# Designing a minibinder for rodent CMRF35-like molecule 3

Our target is CMRF35-like molecule 3, from a rodent: MWLFPALLLFLPGCSTAQDPITGPNMLRGQVQGSLTVHCRYESSWKKFKKYWCQGADQRTCEILIQTDASEQLVKKDRVSINDDQTDFIVTVTMEDLRISDAGIYWCAIERFGPDNMFNVNVNIDPGRKKFQKLLARVRNQGA

Our starting binder: SPLPLSFSPENEAEILREVQRRLSPEDFRRFMRIRRAIIRLYRQGKISRRRYRENMRELLEIVN

Every structure here is computed, and every verdict on binding is a prediction drawn from a modeled interface rather than a measurement.

## 1. Lysine in place of Arg22

We begin in the binder's first helix, with lysine in place of Arg22, which makes a backbone hydrogen bond to the target's Arg28. Predicted binding is about the same, so the starting design remains the current lead. Lysine keeps that bond, as we might expect of a contact made through the backbone.

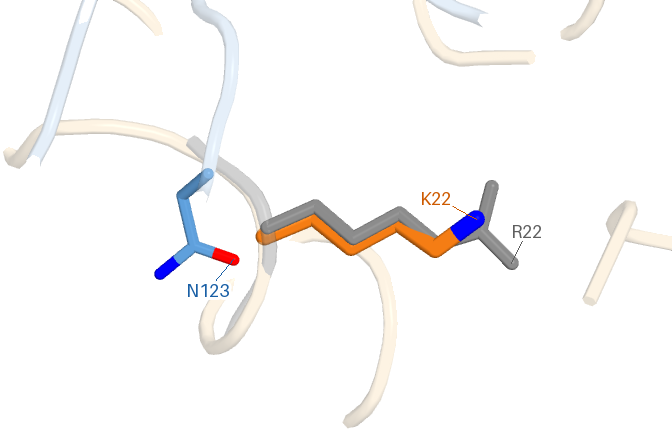
Lysine (orange) in place of Arg22 (gray), with the target's Asn123 in blue. Throughout, dashed lines are the polar contacts of just the one model drawn; the discussion ignores those that don't recur across predictions.

## 2. Histidine in place of Leu59

Over in helix 3, Leu59 rests against the target's Phe131 and Leu134, and this candidate puts histidine in its place. The substitution is predicted to destabilize the complex, so we leave it behind. Histidine reaches both residues, although elsewhere the binder's Asp27 stops packing against the target's Gly127. A polar ring is probably a poor match for two such oily neighbors.

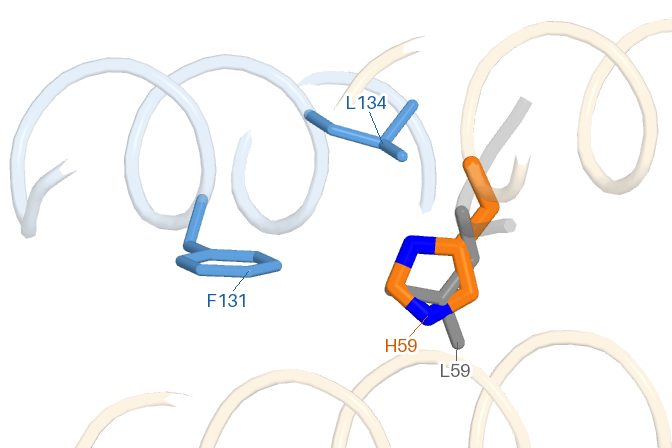
Histidine in place of Leu59, beside the target's Phe131 and Leu134.

## 3. Arginine in place of Ile34

Now consider arginine in place of Ile34, a helix 2 residue nestled among the target's Phe131, Leu134 and Leu135. Predicted binding is far weaker, and the current lead stays. The binder cannot be placed reliably on the target, so we have no new contacts to inspect. The likely problem is the cost of burying a long, charged side chain in a hydrophobic patch.

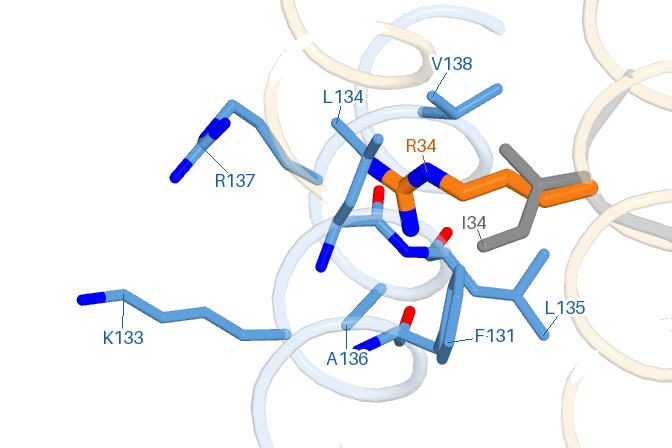
Arginine in place of Ile34, overlaid on the earlier design's pose, with the target's Phe131 and Lys133 through Val138.

## 4. Glutamine in place of Glu58

Glu58, in helix 3, touches the target's Leu134 and forms a salt bridge with its Arg137. What happens with glutamine in its place? The predicted effect is neutral, and we keep glutamate. Glutamine still meets Leu134 and offers Arg137 a hydrogen bond, which may make up for the lost charge pair.

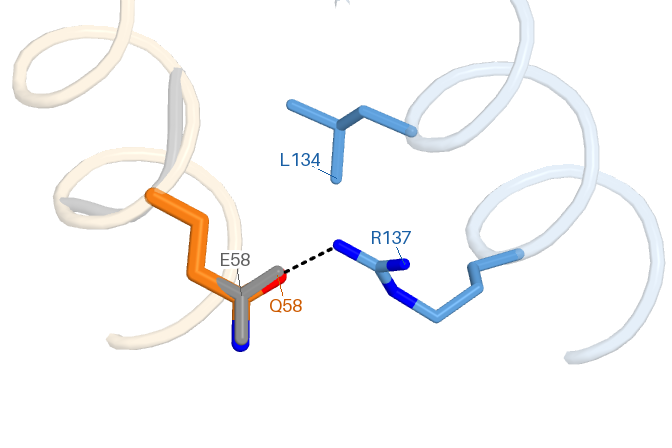
Glutamine in place of Glu58, with the target's Leu134 and Arg137.

## 5. Tyrosine in place of Arg51

On the same helix, we have tyrosine in place of Arg51, which leans on the target's Gln141. This candidate comes out level with the current lead in predicted binding and is set aside. The ring lies against Gln141 too, suggesting that this contact needs no positive charge.

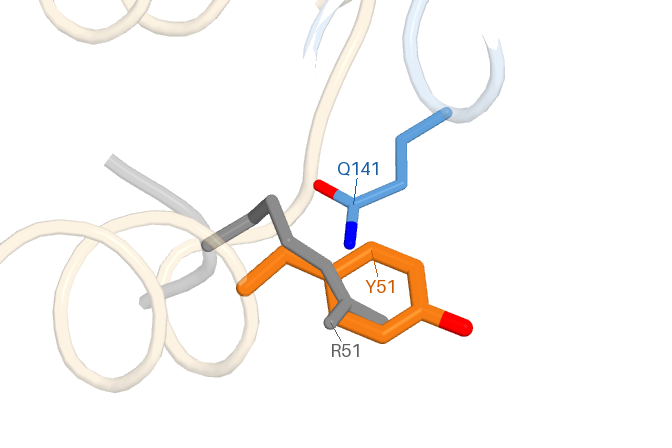
Tyrosine in place of Arg51, next to the target's Gln141.

## 6. Histidine in place of Arg33

Arg33, in helix 2, only grazes the target's Leu135 and Arg139. With histidine in its place, the complex is predicted to be about as stable as before, so arginine stays. Histidine makes fuller contact with Leu135, but apparently that adds little at the margin of the interface.

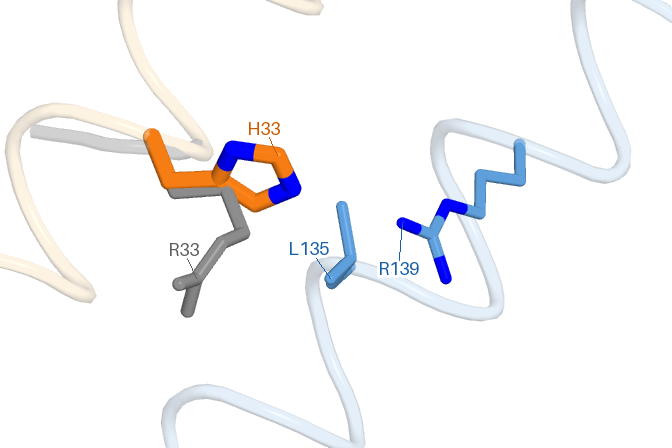
Histidine in place of Arg33, with the target's Leu135 and Arg139.

## 7. Valine in place of Ile47

In the loop between helices 2 and 3, we try valine in place of Ile47, a neighbor of the target's Gln141. Predicted binding hardly moves, and the current lead stands. The shorter valine scarcely reaches Gln141, so that contact probably contributes little.

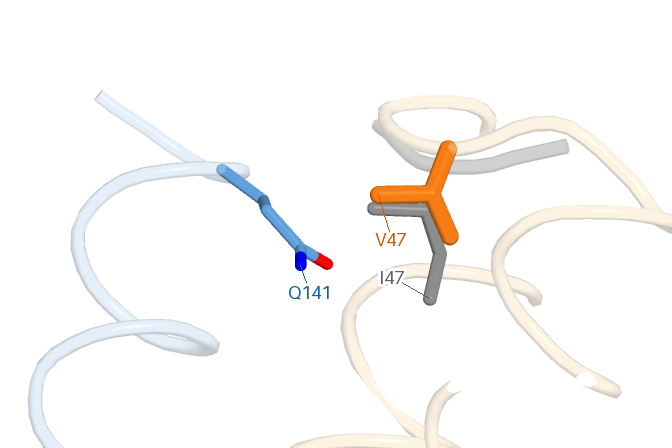
Valine in place of Ile47, near the target's Gln141.

## 8. Methionine in place of Leu59

We return to the leucine that meets the target's Phe131 and Leu134, with methionine in place of Leu59. The prediction is essentially a tie, and we retain leucine. Methionine holds on to Leu134 but loses Phe131. Remember that histidine touched both and fared worse: being hydrophobic seems to matter more here than reaching both partners.

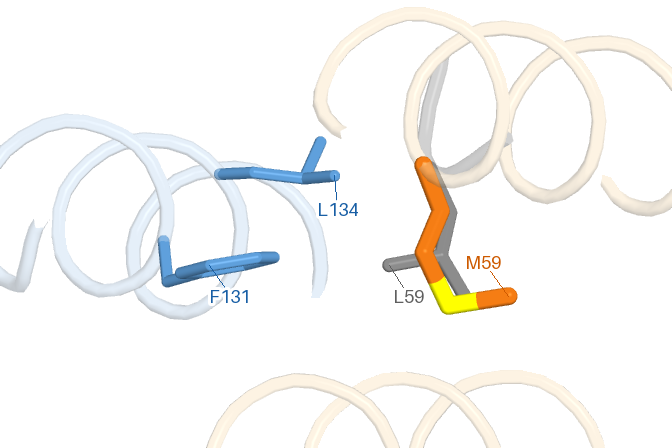
Methionine in place of Leu59, with the target's Phe131 and Leu134.

## 9. Phenylalanine in place of Glu58

Next is phenylalanine in place of Glu58, the residue that lies against the target's Leu134 and pairs with its Arg137. There is no appreciable change in predicted binding, so glutamate remains. The ring packs against both target residues. Either that packing compensates for the salt bridge, or the bridge is worth little to begin with.

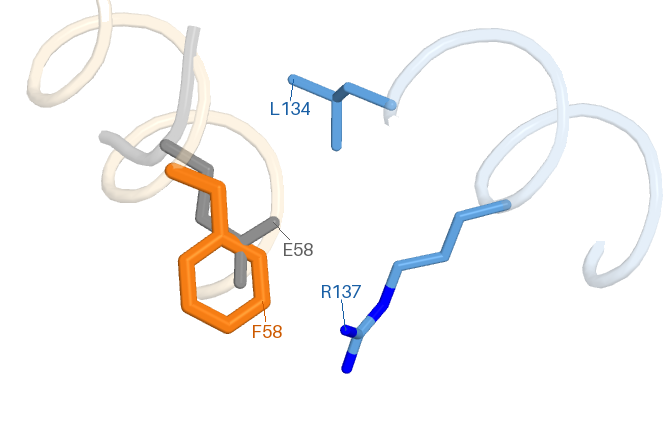
Phenylalanine in place of Glu58, beside the target's Leu134 and Arg137.

## 10. Alanine in place of Ile38

Ile38, in helix 2, sits against the target's Val138, and here alanine takes its place. The substitution is predicted neither to stabilize nor to destabilize the complex, and we pass over it. Alanine only brushes Val138. Perhaps the binder's Leu41 and Asn55, which also touch that valine in the current lead, cover it well enough.

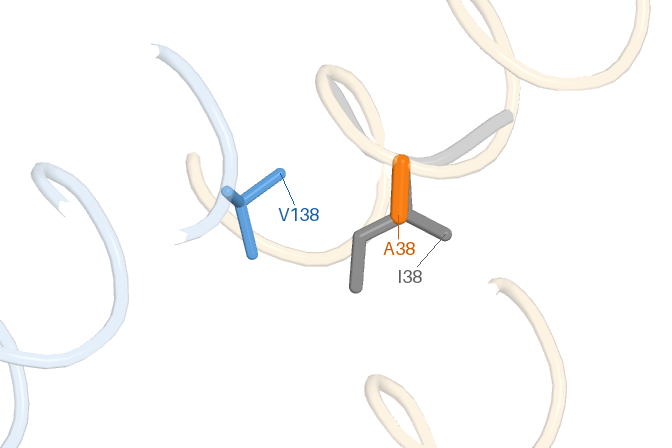
Alanine in place of Ile38, facing the target's Val138.

## 11. Leucine in place of Asp27

Early in helix 2, we put leucine in place of Asp27. This aspartate touches the target's Gly127 and Phe131, hydrogen bonds to the Gly127 backbone, and sits near another negative charge, the target's Asp125. On balance the predicted effect is negligible, and the current lead is unchanged.

Leucine spreads across the target from Asp125 through Arg128 and onto Phe131. Meanwhile, backbone hydrogen bonds disappear between the binder's Arg22 and the target's Arg28, and between the binder's Ser24 and Asp125. Those losses may cancel the benefit of added packing and reduced repulsion.

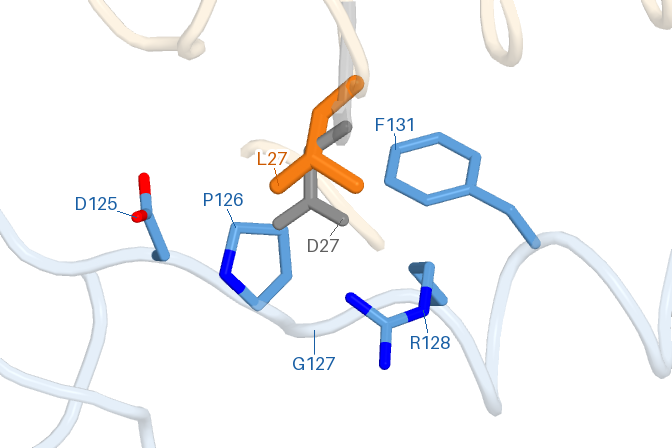
Leucine in place of Asp27, with the target's Asp125 through Arg128 and Phe131.

## 12. Threonine in place of Ile38

Back opposite the target's Val138, this candidate has threonine in place of Ile38. Predicted binding is much the same, and isoleucine stays. Threonine makes only glancing contact with Val138. Nearby, the binder's Leu41 picks up the target's Gln141, while the binder's Lys46 loses the target's Gly142. As with alanine, a large side chain seems optional here.

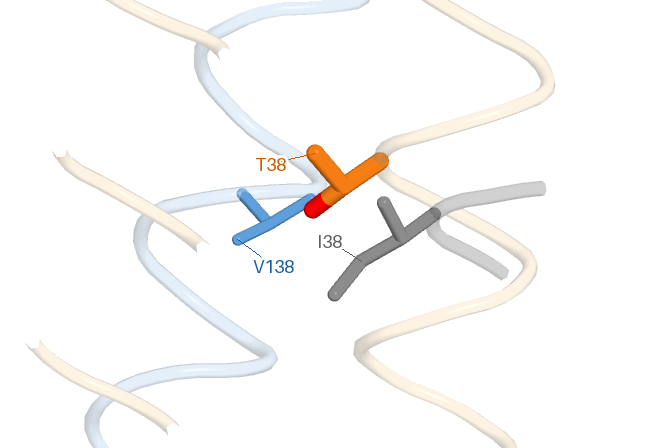
Threonine in place of Ile38, near the target's Val138.

## 13. Isoleucine in place of Leu59

What about isoleucine in place of Leu59, which changes the branching next to the target's Phe131 and Leu134? Computed stability matches that of the current lead, which we keep. Like methionine, isoleucine contacts Leu134 alone, supporting the idea that this position accepts several hydrophobic shapes.

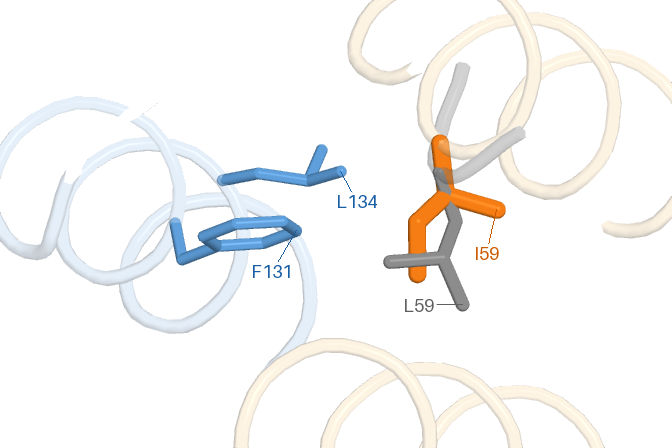
Isoleucine in place of Leu59, with the target's Phe131 and Leu134.

## 14. Valine in place of Ile34

Valine in place of Ile34 takes one carbon from the side chain facing the target's Phe131, Leu134 and Leu135. Predicted binding is stronger, and this candidate becomes the current lead. Valine has the same partners, so the contacts alone don't explain the gain. Possibly the smaller side chain fits the patch more comfortably.

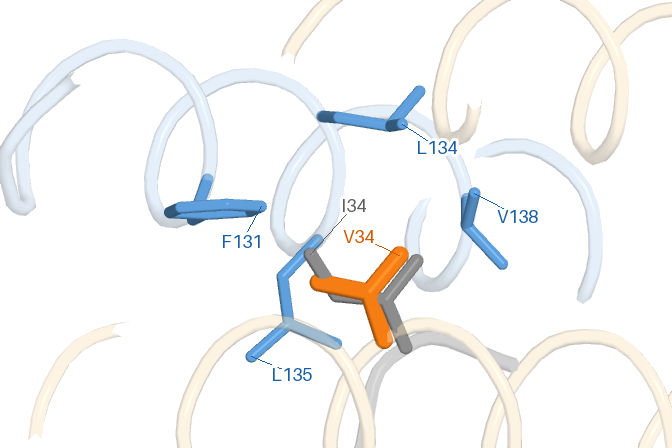
Valine in place of Ile34, among the target's Phe131, Leu134, Leu135 and Val138.

## 15. Tyrosine in place of Leu41

With Val34 carried forward, we try tyrosine in place of Leu41, which meets the target's Val138 and Gly142 from late in helix 2. The predicted effect is neutral, so leucine remains. Tyrosine preserves those contacts and extends to the target's Arg139, where the extra contact may be too exposed to count for much.

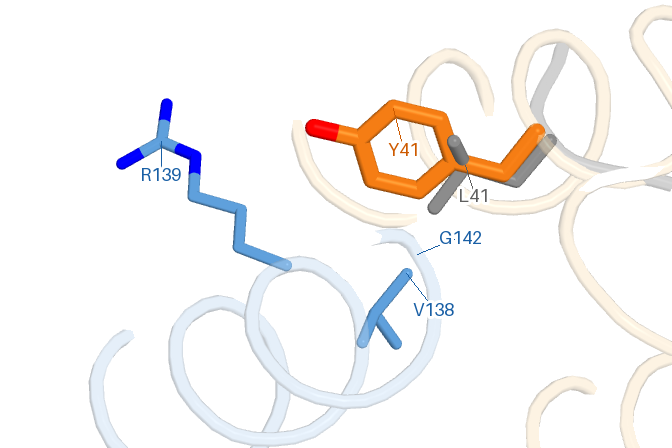
Tyrosine in place of Leu41, with the target's Val138, Arg139 and Gly142.

## 16. Phenylalanine in place of Leu41

Phenylalanine in place of Leu41 presents a ring without the hydroxyl to the same Val138 and Gly142. Again predicted binding holds steady, and we stay with the current lead. This ring also adds the target's Arg139, and the binder's Asn55 gains a hydrogen bond to the target's Arg137. Notice that additional contacts need not improve a prediction; leucine appears sufficient here.

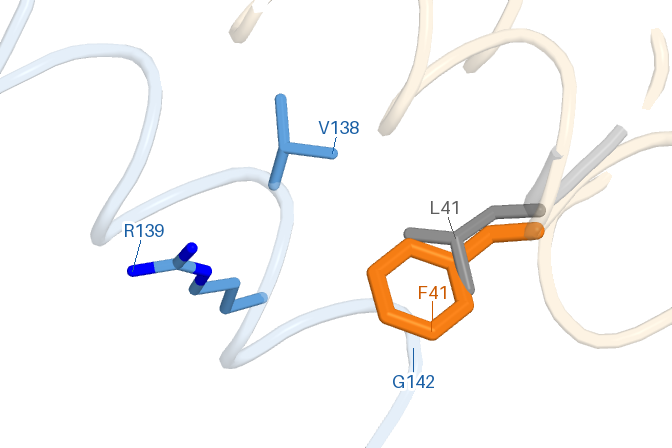
Phenylalanine in place of Leu41, beside the target's Val138, Arg139 and Gly142.

## 17. Methionine in place of Asp27

Now we have methionine in place of Asp27, the aspartate that lies close to the target's Asp125, bonds to its Gly127 backbone and touches its Phe131. The substitution is predicted to stabilize the complex, so Met27 joins Val34 in the current lead.

Methionine gives up Gly127 and settles against the target's Asp125, Arg128 and Phe131. Removing the repulsion probably helps, but leucine does that too. The difference may be that flexible, unbranched methionine fits without costing the binder's Arg22 and Ser24 their backbone hydrogen bonds. The comparison is imperfect, though, because the leucine candidate still has Ile34.

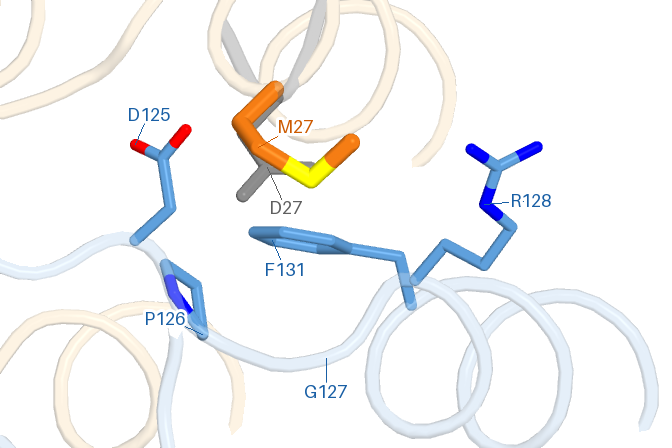
Methionine in place of Asp27, with the target's Asp125 through Arg128 and Phe131.

## 18. Threonine in place of Val34

Threonine in place of Val34 brings a similar shape, with a hydroxyl, to the target's Phe131, Leu134 and Leu135. Predicted binding is about equal, and valine stays. Threonine keeps the leucines and loses Phe131, while the binder's Arg33 is no longer close to the like charge of the target's Arg139. These changes may offset each other.

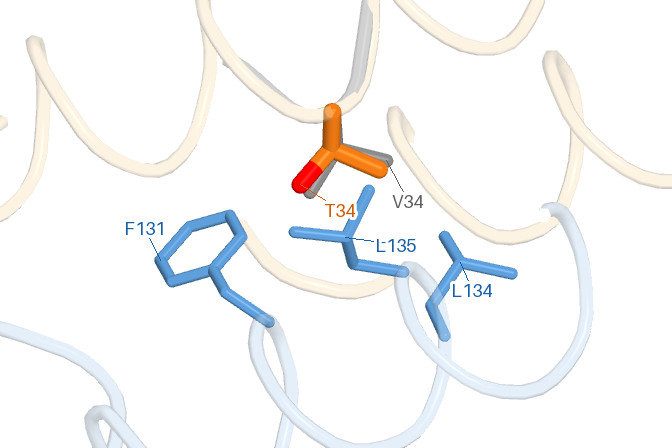
Threonine in place of Val34, with the target's Phe131, Leu134 and Leu135.

## What this target wants from a binder

Our best design has methionine in place of Asp27 and valine in place of Ile34, and its predicted binding is far stronger than the starting binder's, with a confidently modeled interface.

Here is its sequence: SPLPLSFSPENEAEILREVQRRLSPEMFRRFMRVRRAIIRLYRQGKISRRRYRENMRELLEIVN

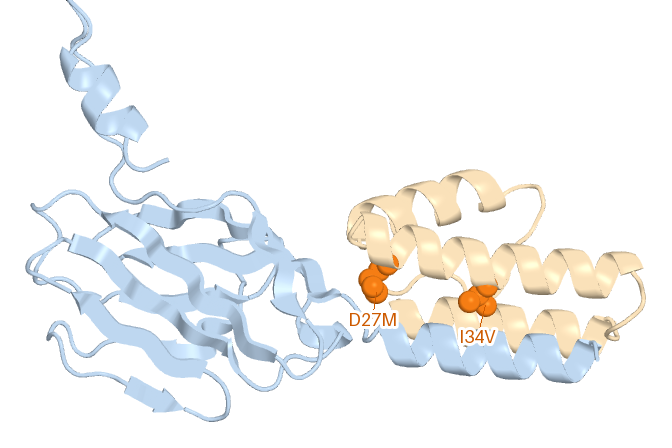
The whole final complex, with the target pale blue, the binder pale orange, and the binder's Met27 and Val34 as orange spheres.

The predictions favor a binder whose second and third helices cover the target's hydrophobic stripe of Phe131, Leu134, Leu135 and Val138. At the center, binder position 34 does best with a compact, uncharged side chain: valine improves on isoleucine, and threonine is comparable to valine. Position 59 favors a hydrophobic residue, whether leucine, methionine or isoleucine. At position 27, they favor methionine over aspartate, with the neighboring backbone hydrogen bonds intact. The binder's Arg30, Phe31 and Ile62 also meet the target's Phe131, but their preferences are untested.

Binder positions 22, 33, 38, 41, 47, 51 and 58 accept the substitutions tried with little predicted change, even where an aromatic ring is added or a salt bridge removed. What the predictions steer us away from is a long, charged side chain at position 34, a polar ring at position 59 and, more tentatively, a negative charge beside the target's Asp125.